# Swapping side chains against an archaeal peptidase domain

A tyrosine, with its aromatic ring and hydroxyl, sits on one strand of the target, the Peptidase A2 domain-containing protein of a Thermoproteota archaeon. All structures and outcomes here are computed, not measured.

Target sequence: MRVPYSREYDPPAPVIEVTVKPPKGKGVRVKALIDSGADISAFPRELLRELKLVPGSLVKVQGYDGSIEEIYSYFIEVDVKGIVKDIVEAVPGEHMLLGRNFLRLVNVTLRGKENELEIVDP

Starting binder, 87 residues: SMYLAMPLLAQIEAELIQEEGVDASNVEVSEGSQEEFKEAVKKISKIKDKKEMEAALLKLAKKFGAKQFVKLFKKVSKELVKWLFNQ

Backbone model:
């Protein structure tokens, strides 16, 4: 699947549509940034609260100032239509990010000269 | 239900880590212990009374000990959630 970069970012960024779903209830379609620099995926606290997720585990996350915070993770089903559907661990964050714990499930090619990404599950 | 048991387990884990200073990073747990823990949690999750369920989870934590409990929960929490998605 080939997806144009999002021009909501400057410069344009690799953003894909995903459906995120709790164990019970309806999924929500969102746009999430592909972020190979993130160890773990992140979603805004408002989204995690709306989905009524159960906490997974207490995890350590590092802020940009080097500080360490302990926050609860959550398990959420991530569905990229026609590519992958799996449970992913996520923490509350400012942005919707698909980190390396998601990226290990797929092959992503960043075609920066074309402002597009390719995502496949070979 | 497991939907109620998981938050109680997470609360117990958090109290052990944050209040008692438990560090399970170097603890190893057998696959047999992981299976025993998962089956115990599934059985306890069927208790209807929330206070009785919480008491049973606390007894489970004492049975394994704090370090083992923290490690076991971190190892199997995703599998318990996958089981919940399939119910």
């Amino acid at each position: 699947m080939r997806v144009p970069y999002s021009r909501e970012y400057d410069p344009p960024a690799p953003v894909i549509e995903v459906t995120v779903k709790p164990p019970k209830g309806k999924g929500v379609r969102v746009k999430a940034l592909i972020d190979s620099g993130a160890d773990i995926s992140a979603f805004p606290r408002e989204l995690l609260r709306e989905l009524k997720l159960v906490p997974g585990s207490l995890v350590k996350v590092q802020g940009y100032d080097g500080s360490i915070e302990e926050i609860y993770s959550y398990f959420i089903e991530v569905d990229v239509k026609g590519i992958v559907k799996d449970i992913v661990e996520a923490v509350p964050g400012e942005h919707m990010l698909l980190g390396r714990n998601f990226l290990r499930l797929v092959n992503v090619t960043l075609r920066g000269k074309e402002n597009e990404l390719e995502i496949v599950d070979p | 239900s497991m939907y109620l048991a998981m938050p109680l387990l997470a609360q117990i884990e958090a109290e052990l880590i944050q209040e008692e200073g438990v560090d399970a990073s170097n603890v190893e747990v057998s696959e047999g212990s992981q299976e025993e823990f998962k089956e115990a949690v599934k059985k306890i999750s069927k208790i209807k009374d929330k206070k009785e369920m919480e008491a049973a989870l606390l007894k489970l934590a004492k049975k394994f000990g704090a370090k083992q409990f923290v490690k076991l929960f971190k190892k199997v929490s995703k599998e318990l959630v996958k089981w919940l998605f399939n119910q």

Each variant applies its swaps to the best design so far, initially the starting binder, whose placement on the target is uncertain.

## Q11G and E13M

Problem: With Q11G and E13M in helix 1, would binding suffer?

Solution: Yes, predicted binding suffers. Neither design docks convincingly, so contacts cannot explain why.

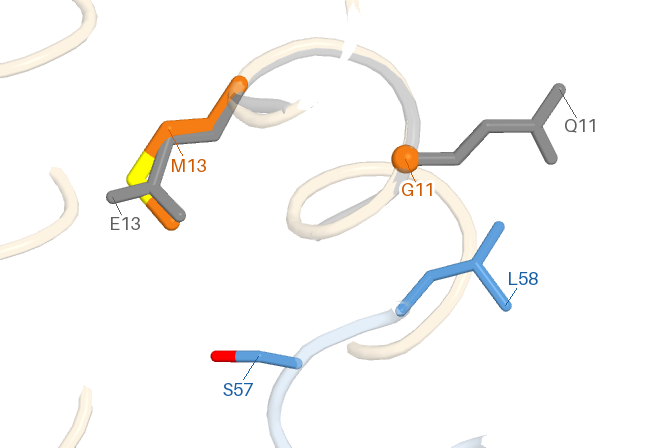
E13M and Q11G near target Ser57 and Leu58, with the old binder overlaid on the new pose (old side chains gray, new orange, target blue). Here and below, any dashes link polar atoms that lie close in one sampled model; the text counts only contacts that most of the models share.

## A10R and K82R

Problem: Where does A10R in helix 1, with K82R in helix 4, land relative to the best design so far?

Solution: Below it, by prediction. Placement remains uncertain, leaving no dependable contacts to compare.

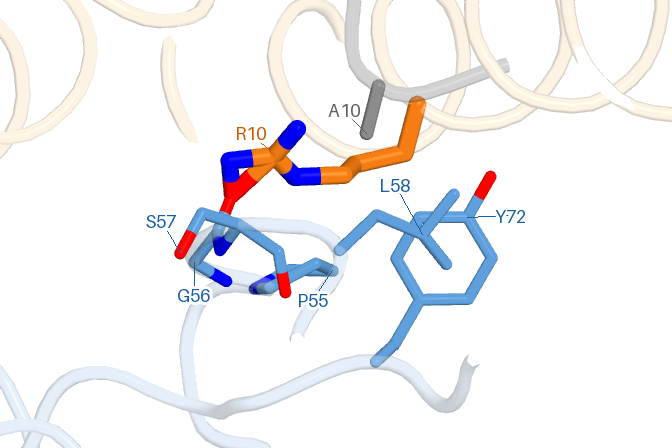
A10R beside target Pro55 through Leu58 and Tyr72.

## P7L and E15K

Problem: Would P7L and E15K, both in helix 1, loosen the binder's grip?

Solution: No, its predicted grip tightens, and both swaps are kept. A credible pose emerges, with Leu7 against target Pro55 and Lys15 making no lasting contact. Replacing proline may steady the helix, though neither swap is tested alone.

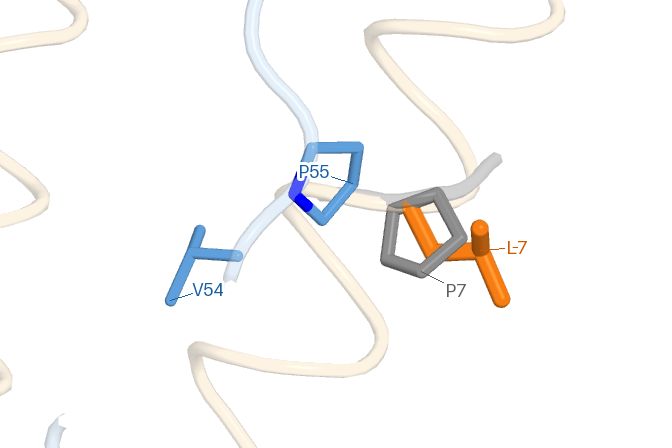
P7L beside target Val54 and Pro55.

## F85Y

Problem: If F85Y were made in helix 4, would binding suffer?

Solution: No, predicted binding improves, and Tyr85 stays. The ring still rests against target Pro22, Pro23, Glu77 and Ile87, while hydrogen bonds form to the backbone of target Lys21 and Glu77. The added hydroxyl likely supplies polar anchoring without sacrificing packing.

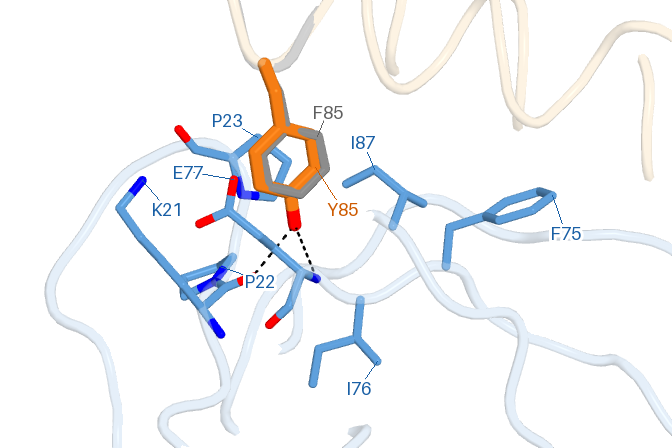
F85Y among target Lys21, Pro22, Pro23, Glu77 and Ile87.

## Y3L and K74R

Problem: Where does Y3L in helix 1, with K74R in helix 4, land?

Solution: It is predicted to fall below the best design so far. Leu3 touches target Val54 as tyrosine did. Arg74 keeps lysine's hydrogen bond to the target's Leu58 backbone but loses the one to Ser57. Binder Glu13 and Ile17 also let go of target Leu58, and binder Phe73 of target Gly56, so weaker contact along this strand may be responsible.

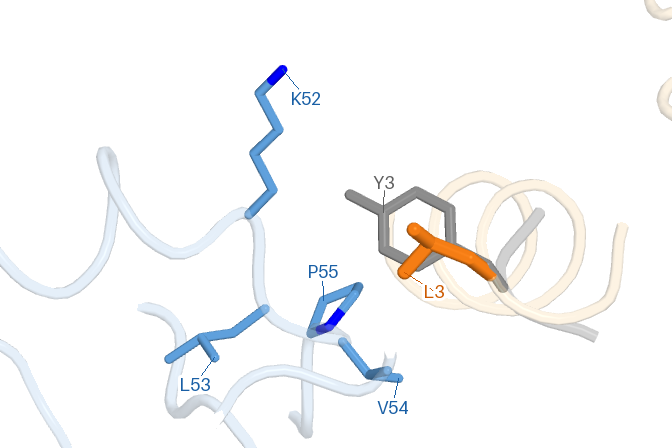
Y3L beside target Lys52 through Pro55.

## L7W, I17F and Y85I

Problem: Would L7W, I17F and Y85I cost the binder grip?

Solution: Yes, its modelled grip loosens. Trp7 adds contact with target Tyr74 and a hydrogen bond to the target's Leu53 backbone, while Phe17 reaches target Glu70. However, Ile85 gives up tyrosine's hydrogen bonds and retains only target Pro23 and Ile87. That loss plausibly outweighs the gains, although binder Glu13 and Gln18 also leave target Leu58.

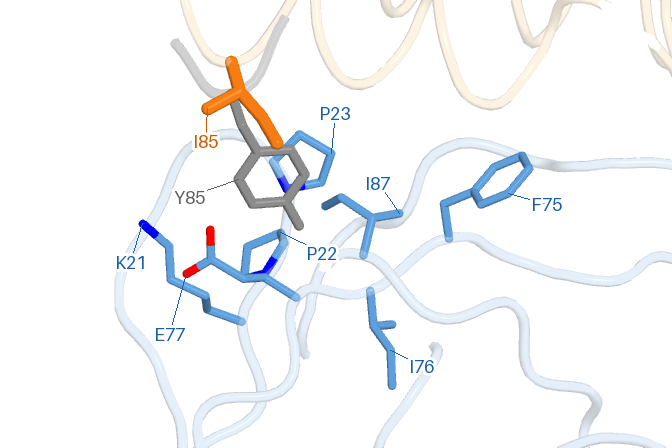
Y85I among target Lys21, Pro22, Pro23, Glu77 and Ile87.

## Y3F and F73K

Problem: With Y3F in helix 1 and F73K in helix 4, would binding suffer?

Solution: No, predicted binding improves greatly, and both are kept. Phe3 extends beyond target Val54 to Leu53 and Pro55, a nonpolar patch suited to a ring without a hydroxyl. Phe73 merely leaned on target Gly56 and Ser57, whereas Lys73 hydrogen-bonds to the Gly56 backbone. Either swap could drive the gain, which comes despite binder Glu13 losing its bond to target Leu58.

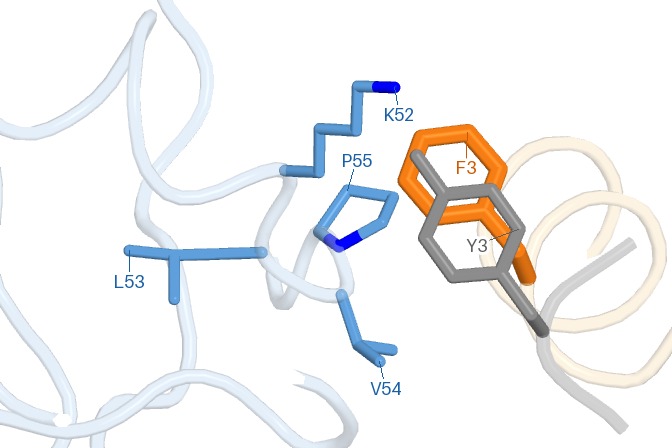
Y3F beside target Lys52 through Pro55.

## V81I, K82V and L84F

Problem: Where does the helix 4 combination V81I, K82V and L84F land?

Solution: Far below the best design so far, in prediction. Ile81 meets target Val54, Phe75 and Ile87 just as valine did, and Phe84 spreads from target Pro23 to Lys24 and Val54. Uncharged Val82 cannot keep lysine's salt bridge to target Asp86. That is a likely cost, but crowding from the larger neighbors could contribute.

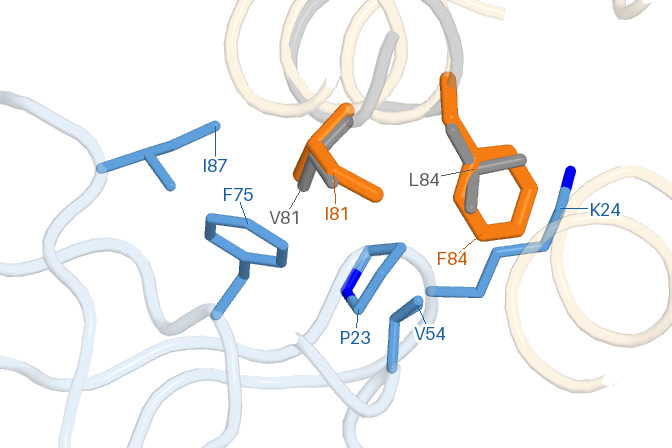
V81I and L84F near target Pro23, Lys24, Val54, Phe75 and Ile87.

## A10S

Problem: Would A10S, in helix 1, loosen the grip?

Solution: Yes, the predicted grip loosens. Ala10 nestles against target Ser57 and Tyr72; Ser10 instead hydrogen-bonds to the target's Pro55 and Gly56 backbone and, through its own backbone, to Tyr72. These bonds may not repay the cost of stripping water from a hydroxyl, and serine also favors helices less.

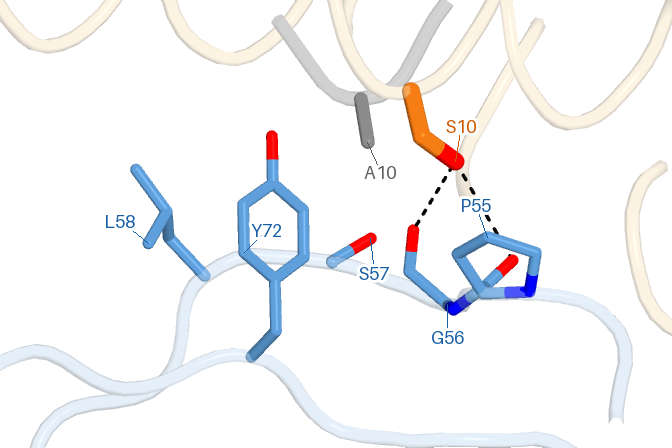
A10S beside target Pro55 through Leu58 and Tyr72.

## A14Y and Q68E

Problem: With A14Y in helix 1 and Q68E in helix 4, would binding suffer?

Solution: No, predicted binding holds about steady, and neither swap is kept. Position 14 trades target Leu58 for Tyr72, perhaps an even exchange. Position 68 has no stable target contact before or after.

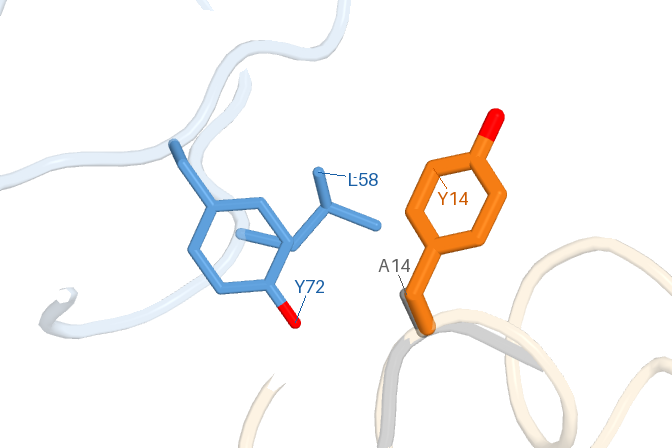
A14Y near target Leu58 and Tyr72, with the old binder overlaid on the new pose.

## E13I

Problem: Where does E13I land relative to the best design so far?

Solution: Far below it, by prediction. Glu13 only grazes target Gly56 and Ser57, yet with isoleucine the binder no longer docks convincingly. A polar side chain may suit this strand better, but such faint contacts do not explain so large a drop.

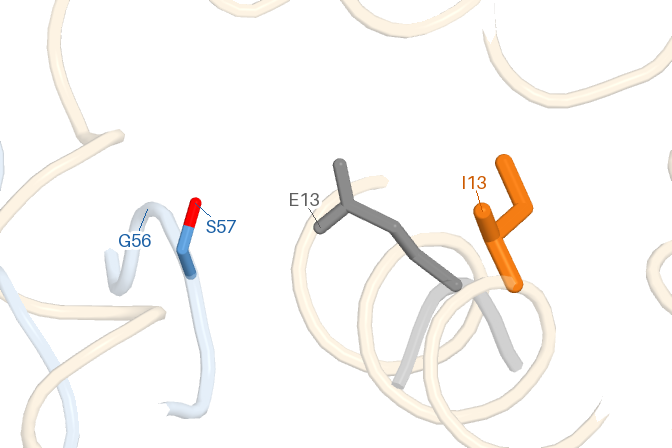
E13I near target Gly56 and Ser57, with the variant overlaid on the earlier pose.

## A10S and K78W

Problem: Would A10S, paired with K78W in helix 4, lose grip?

Solution: Yes, the computed grip weakens. Ser10 lies against target Pro55 and Tyr72. Trp78 covers target Phe75 and Ile87 through Glu89, removing a like charge near target Arg104. But Lys78's hydrogen bond to the target's Ile87 backbone disappears, as do the salt bridges from both Lys78 and Lys82 to target Asp86. These losses probably hurt, though A10S is already unfavorable alone.

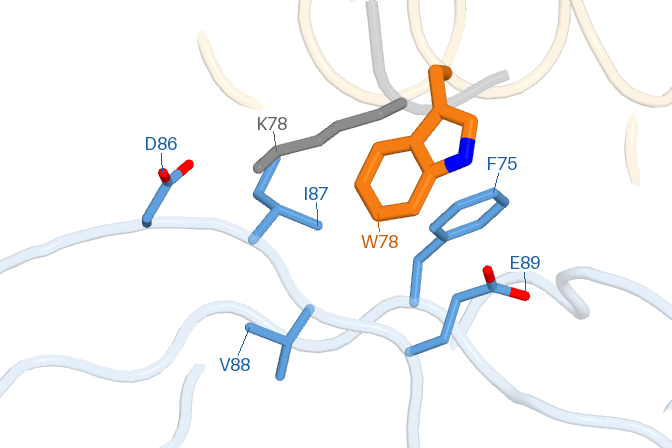
K78W beside target Phe75 and Asp86 through Glu89.

## F3M, A14Y and Q18N

Problem: With F3M, A14Y and Q18N in helix 1, would binding suffer?

Solution: No, predicted binding improves, and all are kept. Flexible Met3 lies along target Lys52, Leu53 and Val54, giving up Pro55. Tyr14 retains alanine's contact with target Leu58, reaches Lys60 and hydrogen-bonds to Glu70, while the shorter Asn18 only brushes Lys60. Since A14Y brings no gain alongside Q68E, its value may depend on its neighbors, with Asn18 perhaps making room.

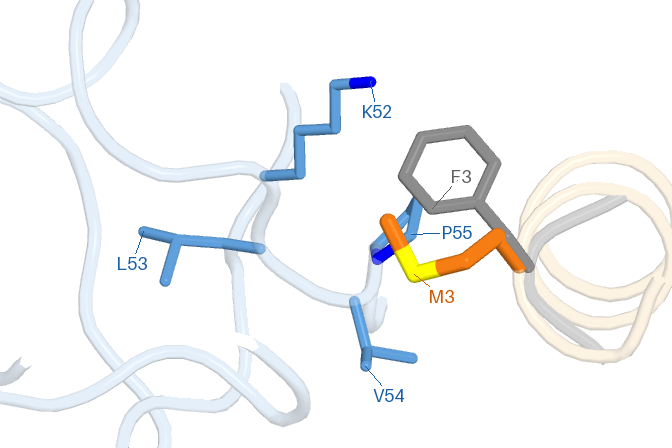
F3M beside target Lys52 through Pro55.

## M6E

Problem: Where does M6E, in helix 1, land?

Solution: It is predicted to fall below the best design so far. Glu6 still touches target Val54, but binder Met3 loses target Leu53 and Val54. A charge probably sits poorly on this nonpolar patch and unsettles the nearby packing.

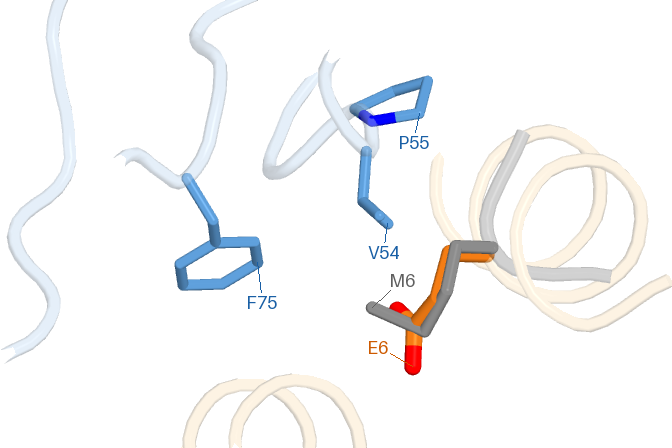
M6E near target Val54, Pro55 and Phe75.

## A10L, Y14E and Y85F

Problem: Would A10L, Y14E and Y85F loosen the grip?

Solution: Yes, the predicted grip loosens sharply. Leu10 adds contact with target Gly56 and Leu58, yet binder Met3 and Leu7 lose contacts, suggesting that its bulk shifts the helix. Glu14 abandons target Lys60 and Glu70 for a hydrogen bond to Tyr72. Phe85 forfeits the bonds to the target's Lys21 and Glu77 backbone, undoing an earlier gain. The blame cannot be apportioned.

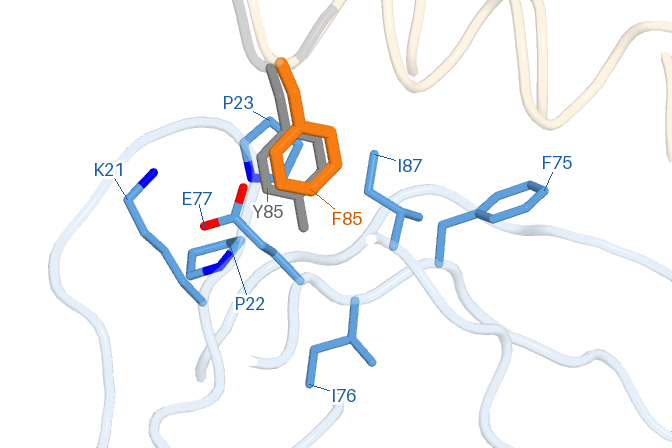
Y85F among target Lys21, Pro22, Pro23, Glu77 and Ile87.

## Q11K and E13A

Problem: With Q11K and E13A, would binding suffer?

Solution: Yes, predicted binding suffers badly. In the best design so far, Gln11 hydrogen-bonds to target Tyr72 and Glu13 to target Ser57. Neither replacement holds a lasting contact, and binder Met3 slips off target Leu53 and Val54. The lost bonds may help position helix 1.

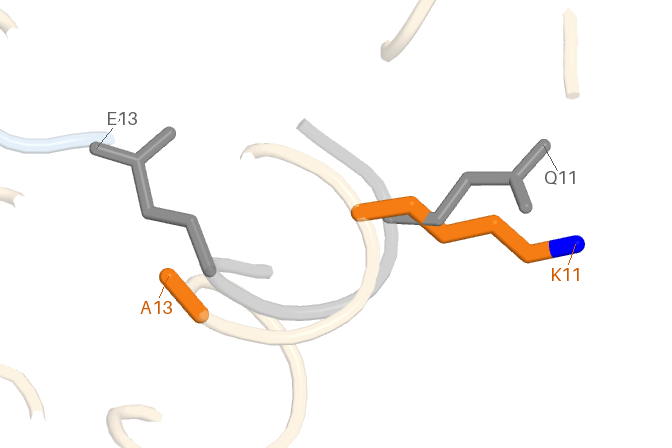
E13A and Q11K, with the old binder overlaid on the new pose and no target residue close enough to draw.

## What this target wants

The best design overall is the F3M, A14Y and Q18N variant, which inherits P7L, E15K, F85Y and F73K. It has a confidently modelled interface and is predicted to bind far better than the start.

Final binder: SMMLAMLLLAQIEYKLINEEGVDASNVEVSEGSQEEFKEAVKKISKIKDKKEMEAALLKLAKKFGAKQFVKLKKKVSKELVKWLYNQ

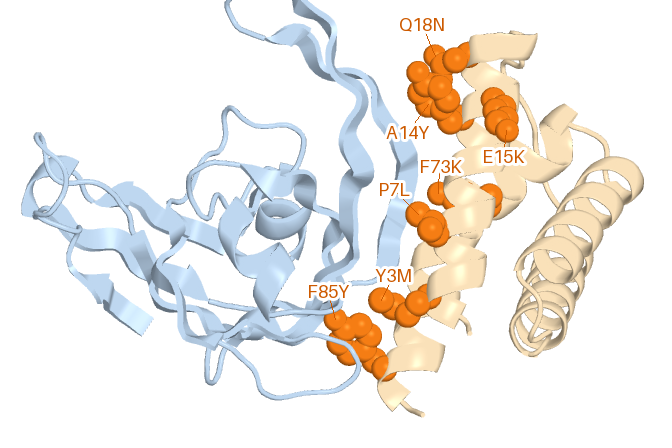
The final complex, with target pale blue, binder pale orange and side chains changed from the start as orange spheres.

On binder helix 1, the predictions favor nonpolar side chains at 3, 6 and 7 against the target's Lys52 to Pro55 stretch, and a small alanine at 10. They favor hydrogen bonding from Gln11 to target Tyr72 and from Glu13 to target Ser57 and, with suitable neighbors, from Tyr14 to target Glu70.

On helix 4, they favor Lys73 by target Gly56 and Ser57, lysines at 78 and 82 facing target Asp86, and modest nonpolar side chains at 81 and 84. Position 85 is best served by tyrosine, combining ring packing with bonds to the target backbone.

The predictions disfavor a negative charge at 6, serine or bulk at 10, nonpolar replacements at 13, and losing the Asp86 salt bridges or the Tyr85 hydroxyl. Several of these preferences rest on grouped swaps and remain tentative.